Editing a nanobody against bacterial RsfS

The starting design is a nanobody that sits across strands and a neighbouring helix of its target, the bacterial ribosomal silencing factor RsfS. All structures and effects on binding described here are computed, not measured.

Target sequence: MTKKKLITSRALATIIAQAALDIKAFDLNVIDVRKHIDFADFFVILSGRSDRQVQAICNNILDKCGKKAVSPLGVEGYNSGHWILMDFGDVIVHIFYEETRDFYALDKLWGGAPSIQLKVH

Starting design: QVQLQESGGGLVQPGGSLRLSCAASGRTIRTDFVSWFRQAPGKEREFVAVASGSGRYKFYADSVQGRFTVSRDDAKNTVYLQMNSLKPEDTAVYYCAINLRPRGSPNRYYWGQGTQVTVSS

In silico complex, binder last:
């Protein structure tokens, strides 16, 4: 009897990042937050150029993760497309409309947390 | 047409507490990310805290993590910032802010007028 493999938080972040880049998300930043918050391992932060592209990025992430039997625990902000938060437990995804990302400057809030490189193409 | 009004600022000794309120009018803010920023004299505005529309997801700047708590009261259309263990470096004008896209318009950032917090001996 073969048990299903659990996906690591790094592997999940990589799938998410690739799904977003496939539909032209930009300014990818993956932050290792394990020393700064206790509910997640990584933040995946991405931009889209319109509210509809931000929604499309979210939809593609849902589709690609769903094909690996991974679903988020929660999604917020989808209807506006200004800031979509996807809670995958160990990975939190932030998809911003470009101007909204500059407004919050979320990347800089965790300036002590390292950015990491993922294997995306 | 959304208007934001901060209140609750004042002079407090180090180690003290204040609770700021951000009351919204002209729009129900139940589904919006609502944030707090602060600006000390001669410094750039900095992010302090944000709550998601549901209030389920909350993020804080490193400098205030563990001391400040954001919360929402949707029945009163109001967001709060509870500030504990205040330090002199918390002295600033505090603003609440919301990013909206009015119908047929570009994105807009709506700011309150601010409320002064002064922490000194």
């Amino acid at each position: 009897m073969t048990k299903k493999k659990l996906i690591t938080s790094r592997a999940l972040a990589t799938i998410i990042a690739q799904a977003a880049l496939d539909i032209k998300a930009f300014d990818l930043n993956v932050i290792d937050v394990r020393k700064h918050i206790d509910f997640a391992d990584f933040f995946v932060i991405l931009s889209g150029r319109s509210d509809r592209q931000v929604q499309a990025i979210c939809n593609n992430i849902l589709d690609k993760c769903g094909k690996k039997a991974v679903s988020p625990l929660g999604v917020e902000g989808y209807n506006s497309g200004h800031w979509i938060l996807m809670d995958f437990g160990d990975v939190i995804v932030h998809i911003f409309y470009e101007e909204t990302r500059d407004f919050y400057a979320l990347d800089k809030l965790w300036g002590g947390a390292p950015s990491i490189q993922l294997k995306v193409h | 047409q959304v208007q934001l009004q901060e209140s609750g600022g004042g002079l407090v000794q180090p180690g003290g507490s204040l609770r700021l309120s951000c009351a919204a009018s002209g729009r129900t803010i139940r589904t919006d990310f609502v944030s707090w920023f602060r600006q000390a004299p001669g410094k750039e505005r900095e992010f302090v805290a944000v709550a998601s529309g549901s209030g389920r997801y909350k993020f804080y700047a490193d400098s205030v993590q563990g001391r400040f708590t954001v919360s929402r009261d949707d029945a009163k259309n109001t967001v709060y910032l509870q500030m504990n263990s205040l330090k002199p470096e918390d002295t600033a004008v505090y603003y609440c802010a919301i990013n909206l896209r009015p119908r047929g318009s570009p994105n807009r950032y709506y700011w309150g007028q601010g409320t002064q917090v002064t922490v000194s001996s």

Residues are numbered sequentially along each chain, not by an antibody scheme. The binder's CDR2 loop covers the strands: S52 and S54 hydrogen-bond to target E76, Y57 hydrogen-bonds to target D87, and F59 nestles among target F43, W83, L85, H94 and W110. In CDR1, F33 rests on target W83. In CDR3, N99 hydrogen-bonds to target H82 and T100, R101 forms a salt bridge with target D51, and Y109 leans on F103 of the target helix. Edits always refer to the binder, and each trial is compared with the working design, the best one so far.

Trial 1. What do F33N in CDR1 and A97G in CDR3 do?

Result: The variant ranks far lower, and the starting design stays. No reliable pose emerges, so the new contacts are unknown. Polar asparagine may be a poor replacement for the ring against target W83, while glycine loses a methyl group that grazed target F103.

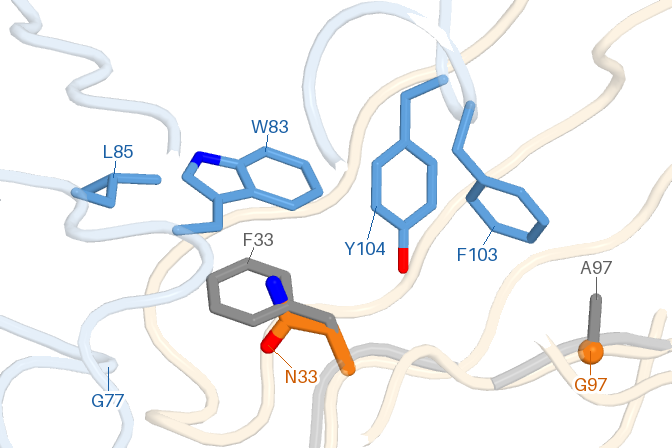
F33N and A97G overlaid on the earlier pose near target W83, F103 and Y104, with old side chains gray, new ones orange and target residues blue. Only one of the repeated predictions is pictured each time, with dashes for its possible hydrogen bonds; the discussion ignores those that don't recur across predictions.

Trial 2. How does the design fare with F33P in CDR1 and Y109D in CDR3?

Result: It is a better predicted binder, and both edits carry forward. Binder P33 keeps the contact with target W83 and adds packing and a backbone hydrogen bond to target Y104. Binder D109 still meets target F103 but lacks the tyrosine's hydrogen bond to the backbone of target E99. Binder V50 also reaches target Y104, so a closer fit around that ring may contribute.

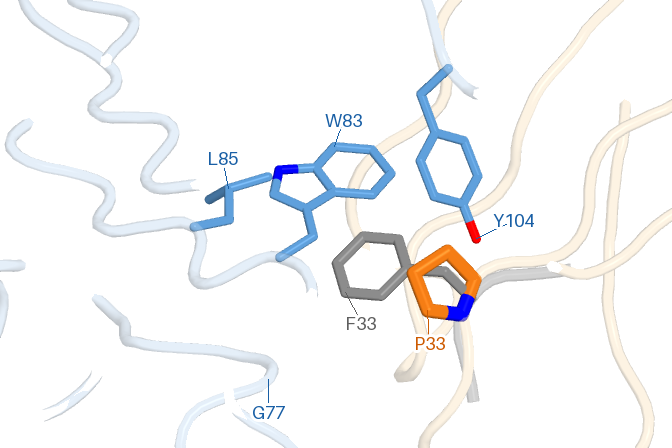
F33P beside target W83, L85 and Y104.

Trial 3. What follows from N99Q and L100S, neighbours in CDR3?

Result: Binding is much less likely, by the model, and the edits are dropped. Binder N99 hydrogen-bonds to target T100 and fits against target F103 and Y104, whereas binder L100 only brushes target H82. The variant cannot be placed with confidence, but glutamine's extra length may spoil the fit at the helix.

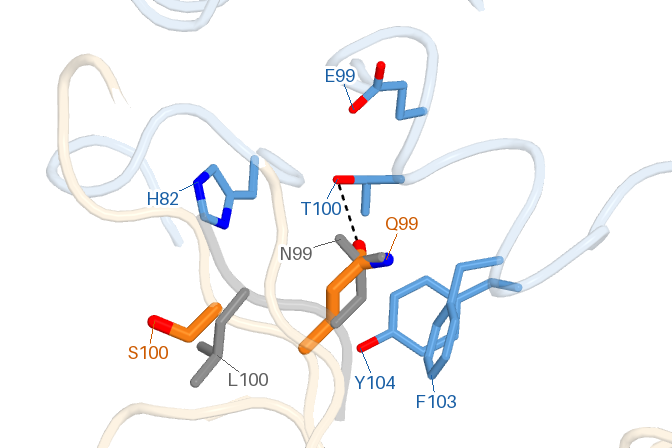
N99Q and L100S with target H82, T100, F103 and Y104.

Trial 4. What happens when CDR3 takes N107R and D109Q?

Result: This variant is far inferior by the score and is set aside. In the working design, N107 lies against target Y97 and E99, and D109 against target F103. Both replacements are longer and together make the loop more positive, but without a dependable pose the cause remains open.

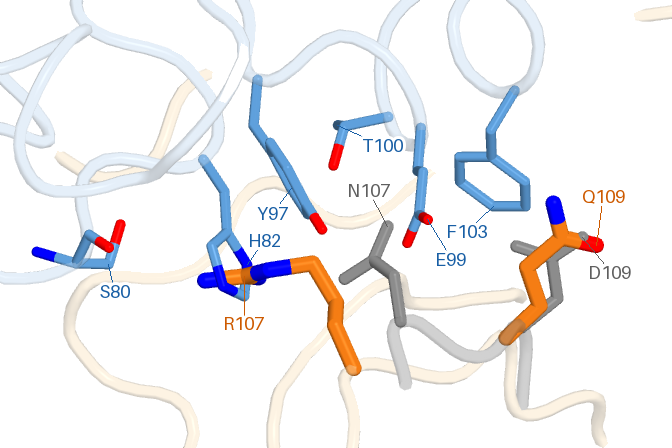
N107R and D109Q overlaid on the earlier pose near target Y97, E99 and F103.

Trial 5. How do the hydrophobic CDR3 edits N99L and D109V compare?

Result: They give a poorer predicted binder, and neither is kept. Both new side chains touch target F103, but leucine cannot make asparagine's hydrogen bond to target T100 and no longer contacts target Y104. Binder P33 also loses its backbone bond to that tyrosine. This suggests that the helix needs polar partners as well as greasy ones.

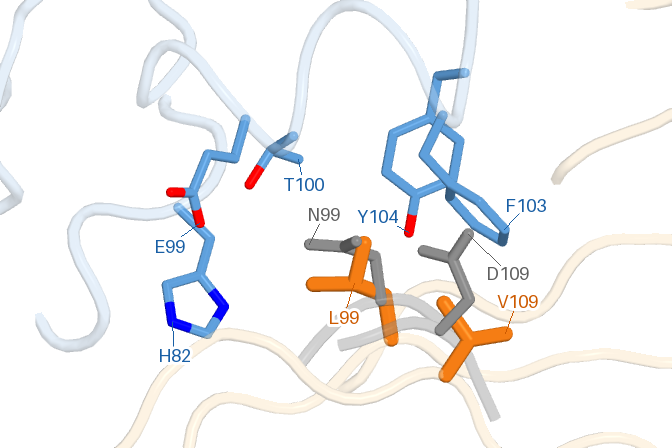
N99L and D109V facing target T100, F103 and Y104.

Trial 6. What comes of P33F in CDR1 with D109N in CDR3?

Result: The ranking is about the same, so the working design stands. The restored binder F33 lies on target W83 and L85 and retains the backbone bond to target Y104, while binder N109 stays on target F103. This variant differs from the start only by Y109N, which suggests that the earlier gain owes more to replacing the tyrosine than to adding proline.

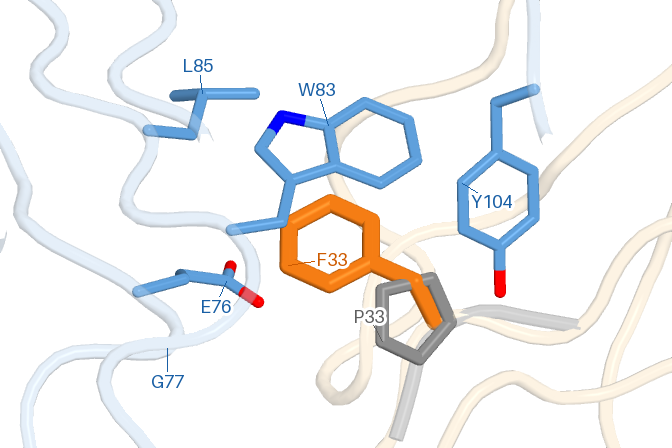
P33F near target W83, L85 and Y104.

Trial 7. What is the effect of P33M in CDR1 and R101Y in CDR3?

Result: The design ranks much lower, and both edits are discarded. It has no trustworthy pose. Tyrosine cannot reproduce the salt bridge from binder R101 to target D51, and flexible methionine may sit less well than proline against target W83 and Y104. Either edit could be responsible.

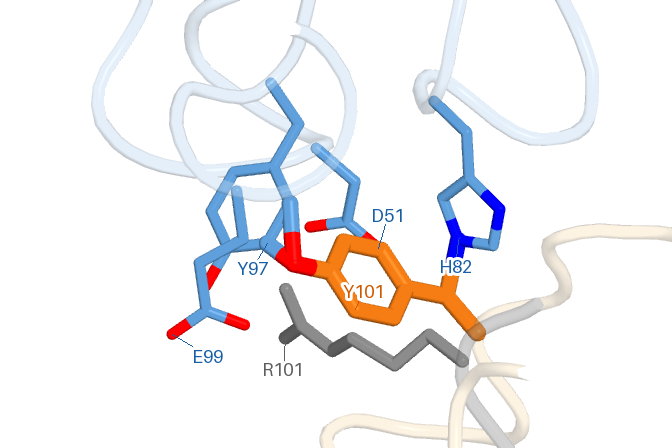
R101Y with target D51, H82 and Y97.

Trial 8. Where do G53T in CDR2 and D109H in CDR3 leave the design?

Result: It is inferior by the score, so the working design is unchanged. Binder position 53 still only skims target E76, histidine takes over aspartate's contact with target F103, and binder Y57 gains a contact with target F39. These contacts do not explain the decline.

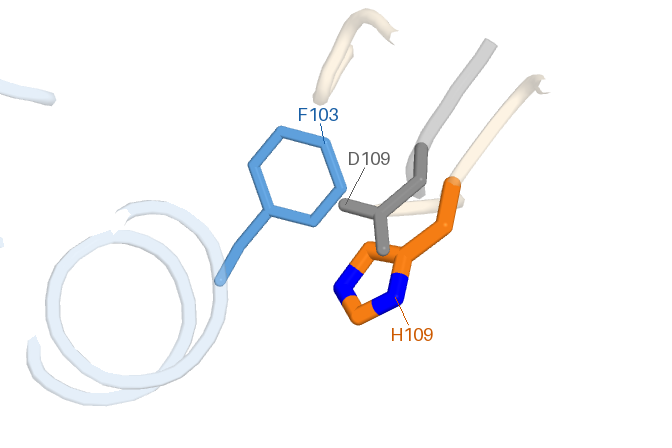
D109H beside target F103.

Trial 9. What do P106S and R108K do in CDR3?

Result: The variant ranks higher and becomes the working design. Neither old residue has a lasting contact with the target, and of the new ones only serine grazes it, at target E99. Elsewhere, binder N99 gains a backbone hydrogen bond to target Y104, while binder F59 leaves target W83. The benefit may be indirect, through how CDR3 settles against the helix.

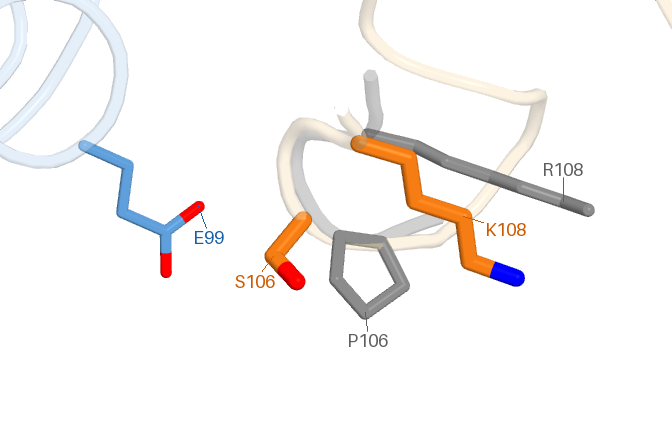
P106S and R108K with target E99.

Trial 10. How does CDR3 respond to the aromatic edits S106Y and D109F?

Result: The variant is a far poorer predicted binder and is not kept. Bulky rings replace a serine at the edge of target E99 and an aspartate against target F103. Crowding is plausible, though there is no reliable pose to confirm it.

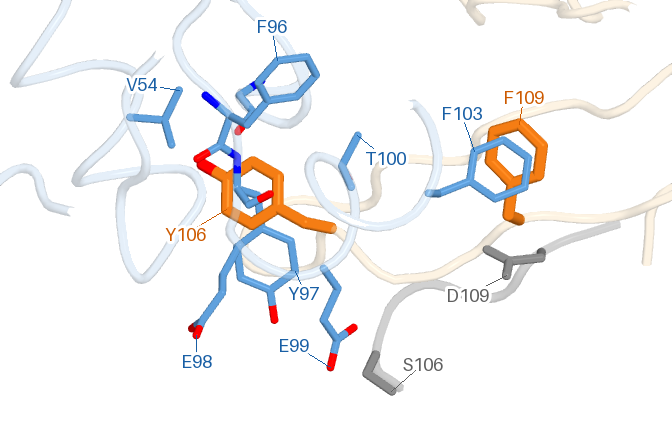
S106Y and D109F overlaid on the earlier pose near target Y97, E99 and F103.

Trial 11. What happens with S52G and Y57K in CDR2?

Result: By the model, this design is much less likely to bind, and the edits are dropped. Its placement is uncertain. Glycine lacks the hydroxyl that bonds to target E76, and lysine replaces a tyrosine that covers target E76, L85 and D87 and hydrogen-bonds to the last. A positive charge near these acidic residues apparently cannot make up for the combined loss.

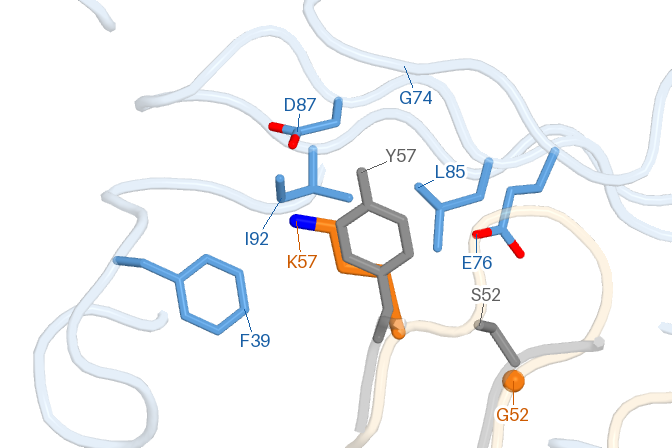
Y57K and S52G overlaid on the earlier pose near target E76, L85 and D87.

Trial 12. What comes of R30S in CDR1 and R101K in CDR3?

Result: The variant is superior by the score, and both edits join the working design. Binder position 30 has no persistent target contact before or after. Binder K101 still rests on target H82 but lacks arginine's salt bridge to target D51, and binder N107 gains packing on target E99. The bridge therefore seems dispensable, although the contacts do not reveal which edit helps.

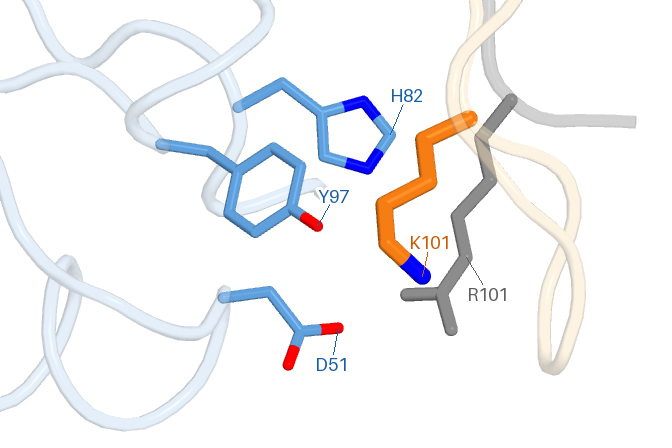
R101K near target D51, H82 and Y97.

Trial 13. How do S52N and F59V in CDR2 fare?

Result: They rank far lower and are discarded. In the working design, F59 lies among target F43, L85, H94, L109 and W110, and S52 bonds to target E76. The variant yields no convincing pose. Valine is probably too small for that largely hydrophobic patch, and asparagine may also misplace the hydrogen bond.

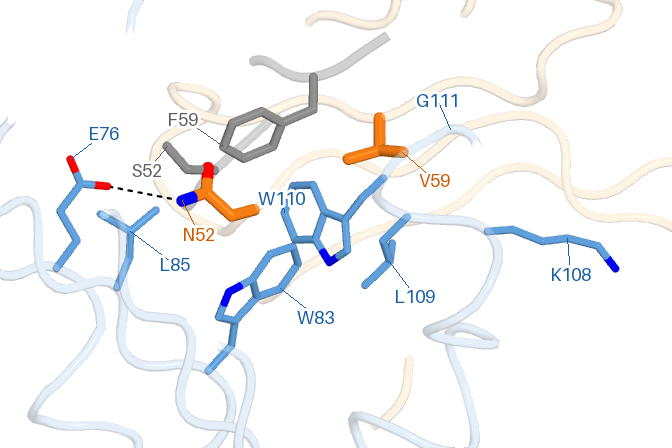
F59V and S52N with target E76, L85, L109 and W110.

Trial 14. What is the effect of R103D and N107P in CDR3?

Result: Predicted binding is essentially unchanged, and the working design stays. Binder position 103 makes no steady target contact with either charge, and binder P107 keeps the packing on target Y97 but not on target E99. Salt bridges appear from binder R56 to target E76 and from binder K101 to target D51, yet bring no net gain.

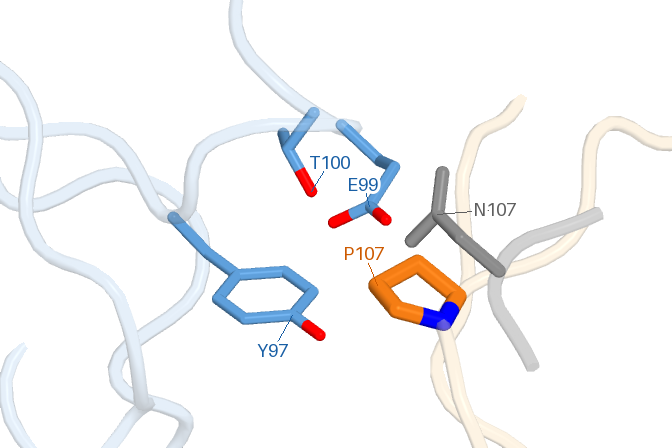
N107P beside target Y97, E99 and T100.

Trial 15. What follows from S54L in CDR2 and N99A in CDR3?

Result: This is a much poorer predicted binder, so neither edit is kept. Leucine packs against target E76 and preserves the backbone bond to it, but serine's side-chain bond is gone. Alanine retains only the contact with target F103, giving up hydrogen bonds to target T100 and Y104. Losing polar contacts at both strand and helix probably explains the fall.

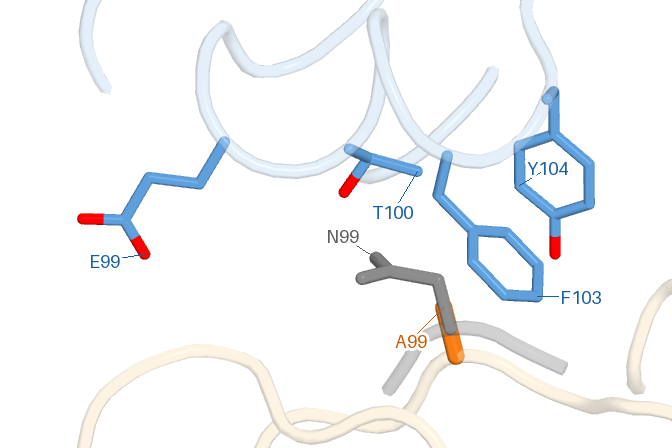
N99A facing target T100, F103 and Y104.

Trial 16. Where do K101R and N107G in CDR3 leave the design?

Result: It ranks far lower, and the edits are set aside. Arginine regains the salt bridge to target D51 and hydrogen-bonds to target H82, but glycine loses asparagine's packing on target Y97 and E99. Binder S35 also loses its packing on target Y104, and binder N99 its backbone bond there. Since earlier working designs tolerate R101, glycine is the likelier cause, perhaps by loosening the loop.

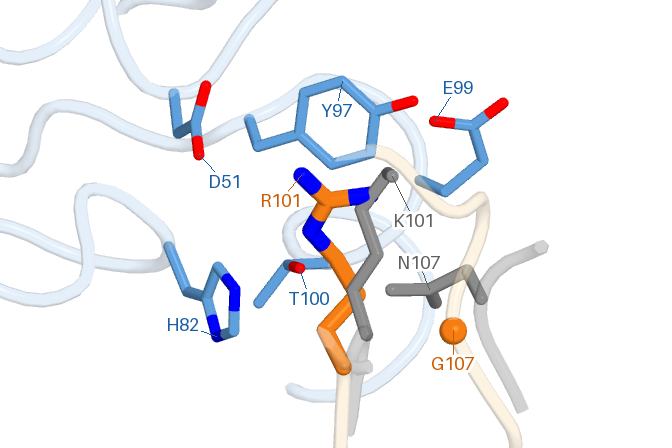
K101R and N107G with target D51, H82, Y97 and E99.

The best design overall comes from trial 12 and carries R30S, F33P, R101K, P106S, R108K and Y109D. It ranks far higher than the start, and its interface is predicted with moderate confidence.

Final design: QVQLQESGGGLVQPGGSLRLSCAASGRTISTDPVSWFRQAPGKEREFVAVASGSGRYKFYADSVQGRFTVSRDDAKNTVYLQMNSLKPEDTAVYYCAINLKPRGSSNKDYWGQGTQVTVSS

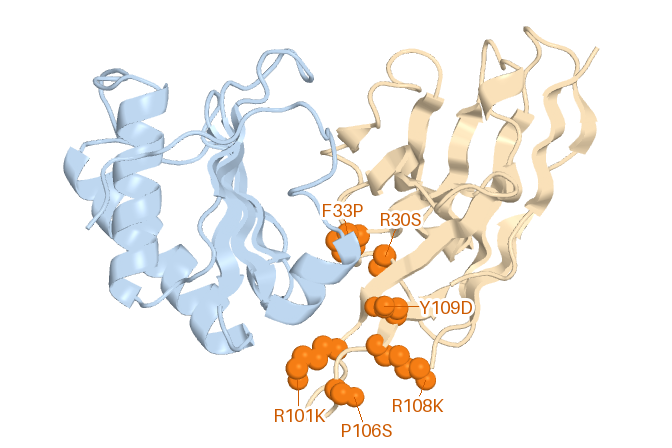
The final complex, with the target pale blue, the binder pale orange and side chains that differ from the start as orange spheres.

Because edits come in pairs, what RsfS wants at any one position is an inference. On the target's strands, the predictions favor small hydroxyl side chains at binder positions 52 and 54 for target E76, a tyrosine at binder position 57 for target L85 and D87, and a large aromatic at binder position 59 for the patch around target F43 and W110.

Toward the helix, they favor asparagine at binder position 99, bonding to target T100 and Y104, and proline or phenylalanine at binder position 33 against target W83. A short polar residue, aspartate or asparagine, suits binder position 109 beside target F103. Lysine or arginine suits binder position 101 at target H82, and asparagine or proline at binder position 107 maintains the packing on target Y97.

The predictions disfavor designs that strip CDR2 of its hydroxyls and rings, replace binder N99, put bulky or hydrophobic residues at binder position 109, or put glycine at binder position 107. They favor preserving the fit around target E76, F103 and Y104 over adding salt bridges.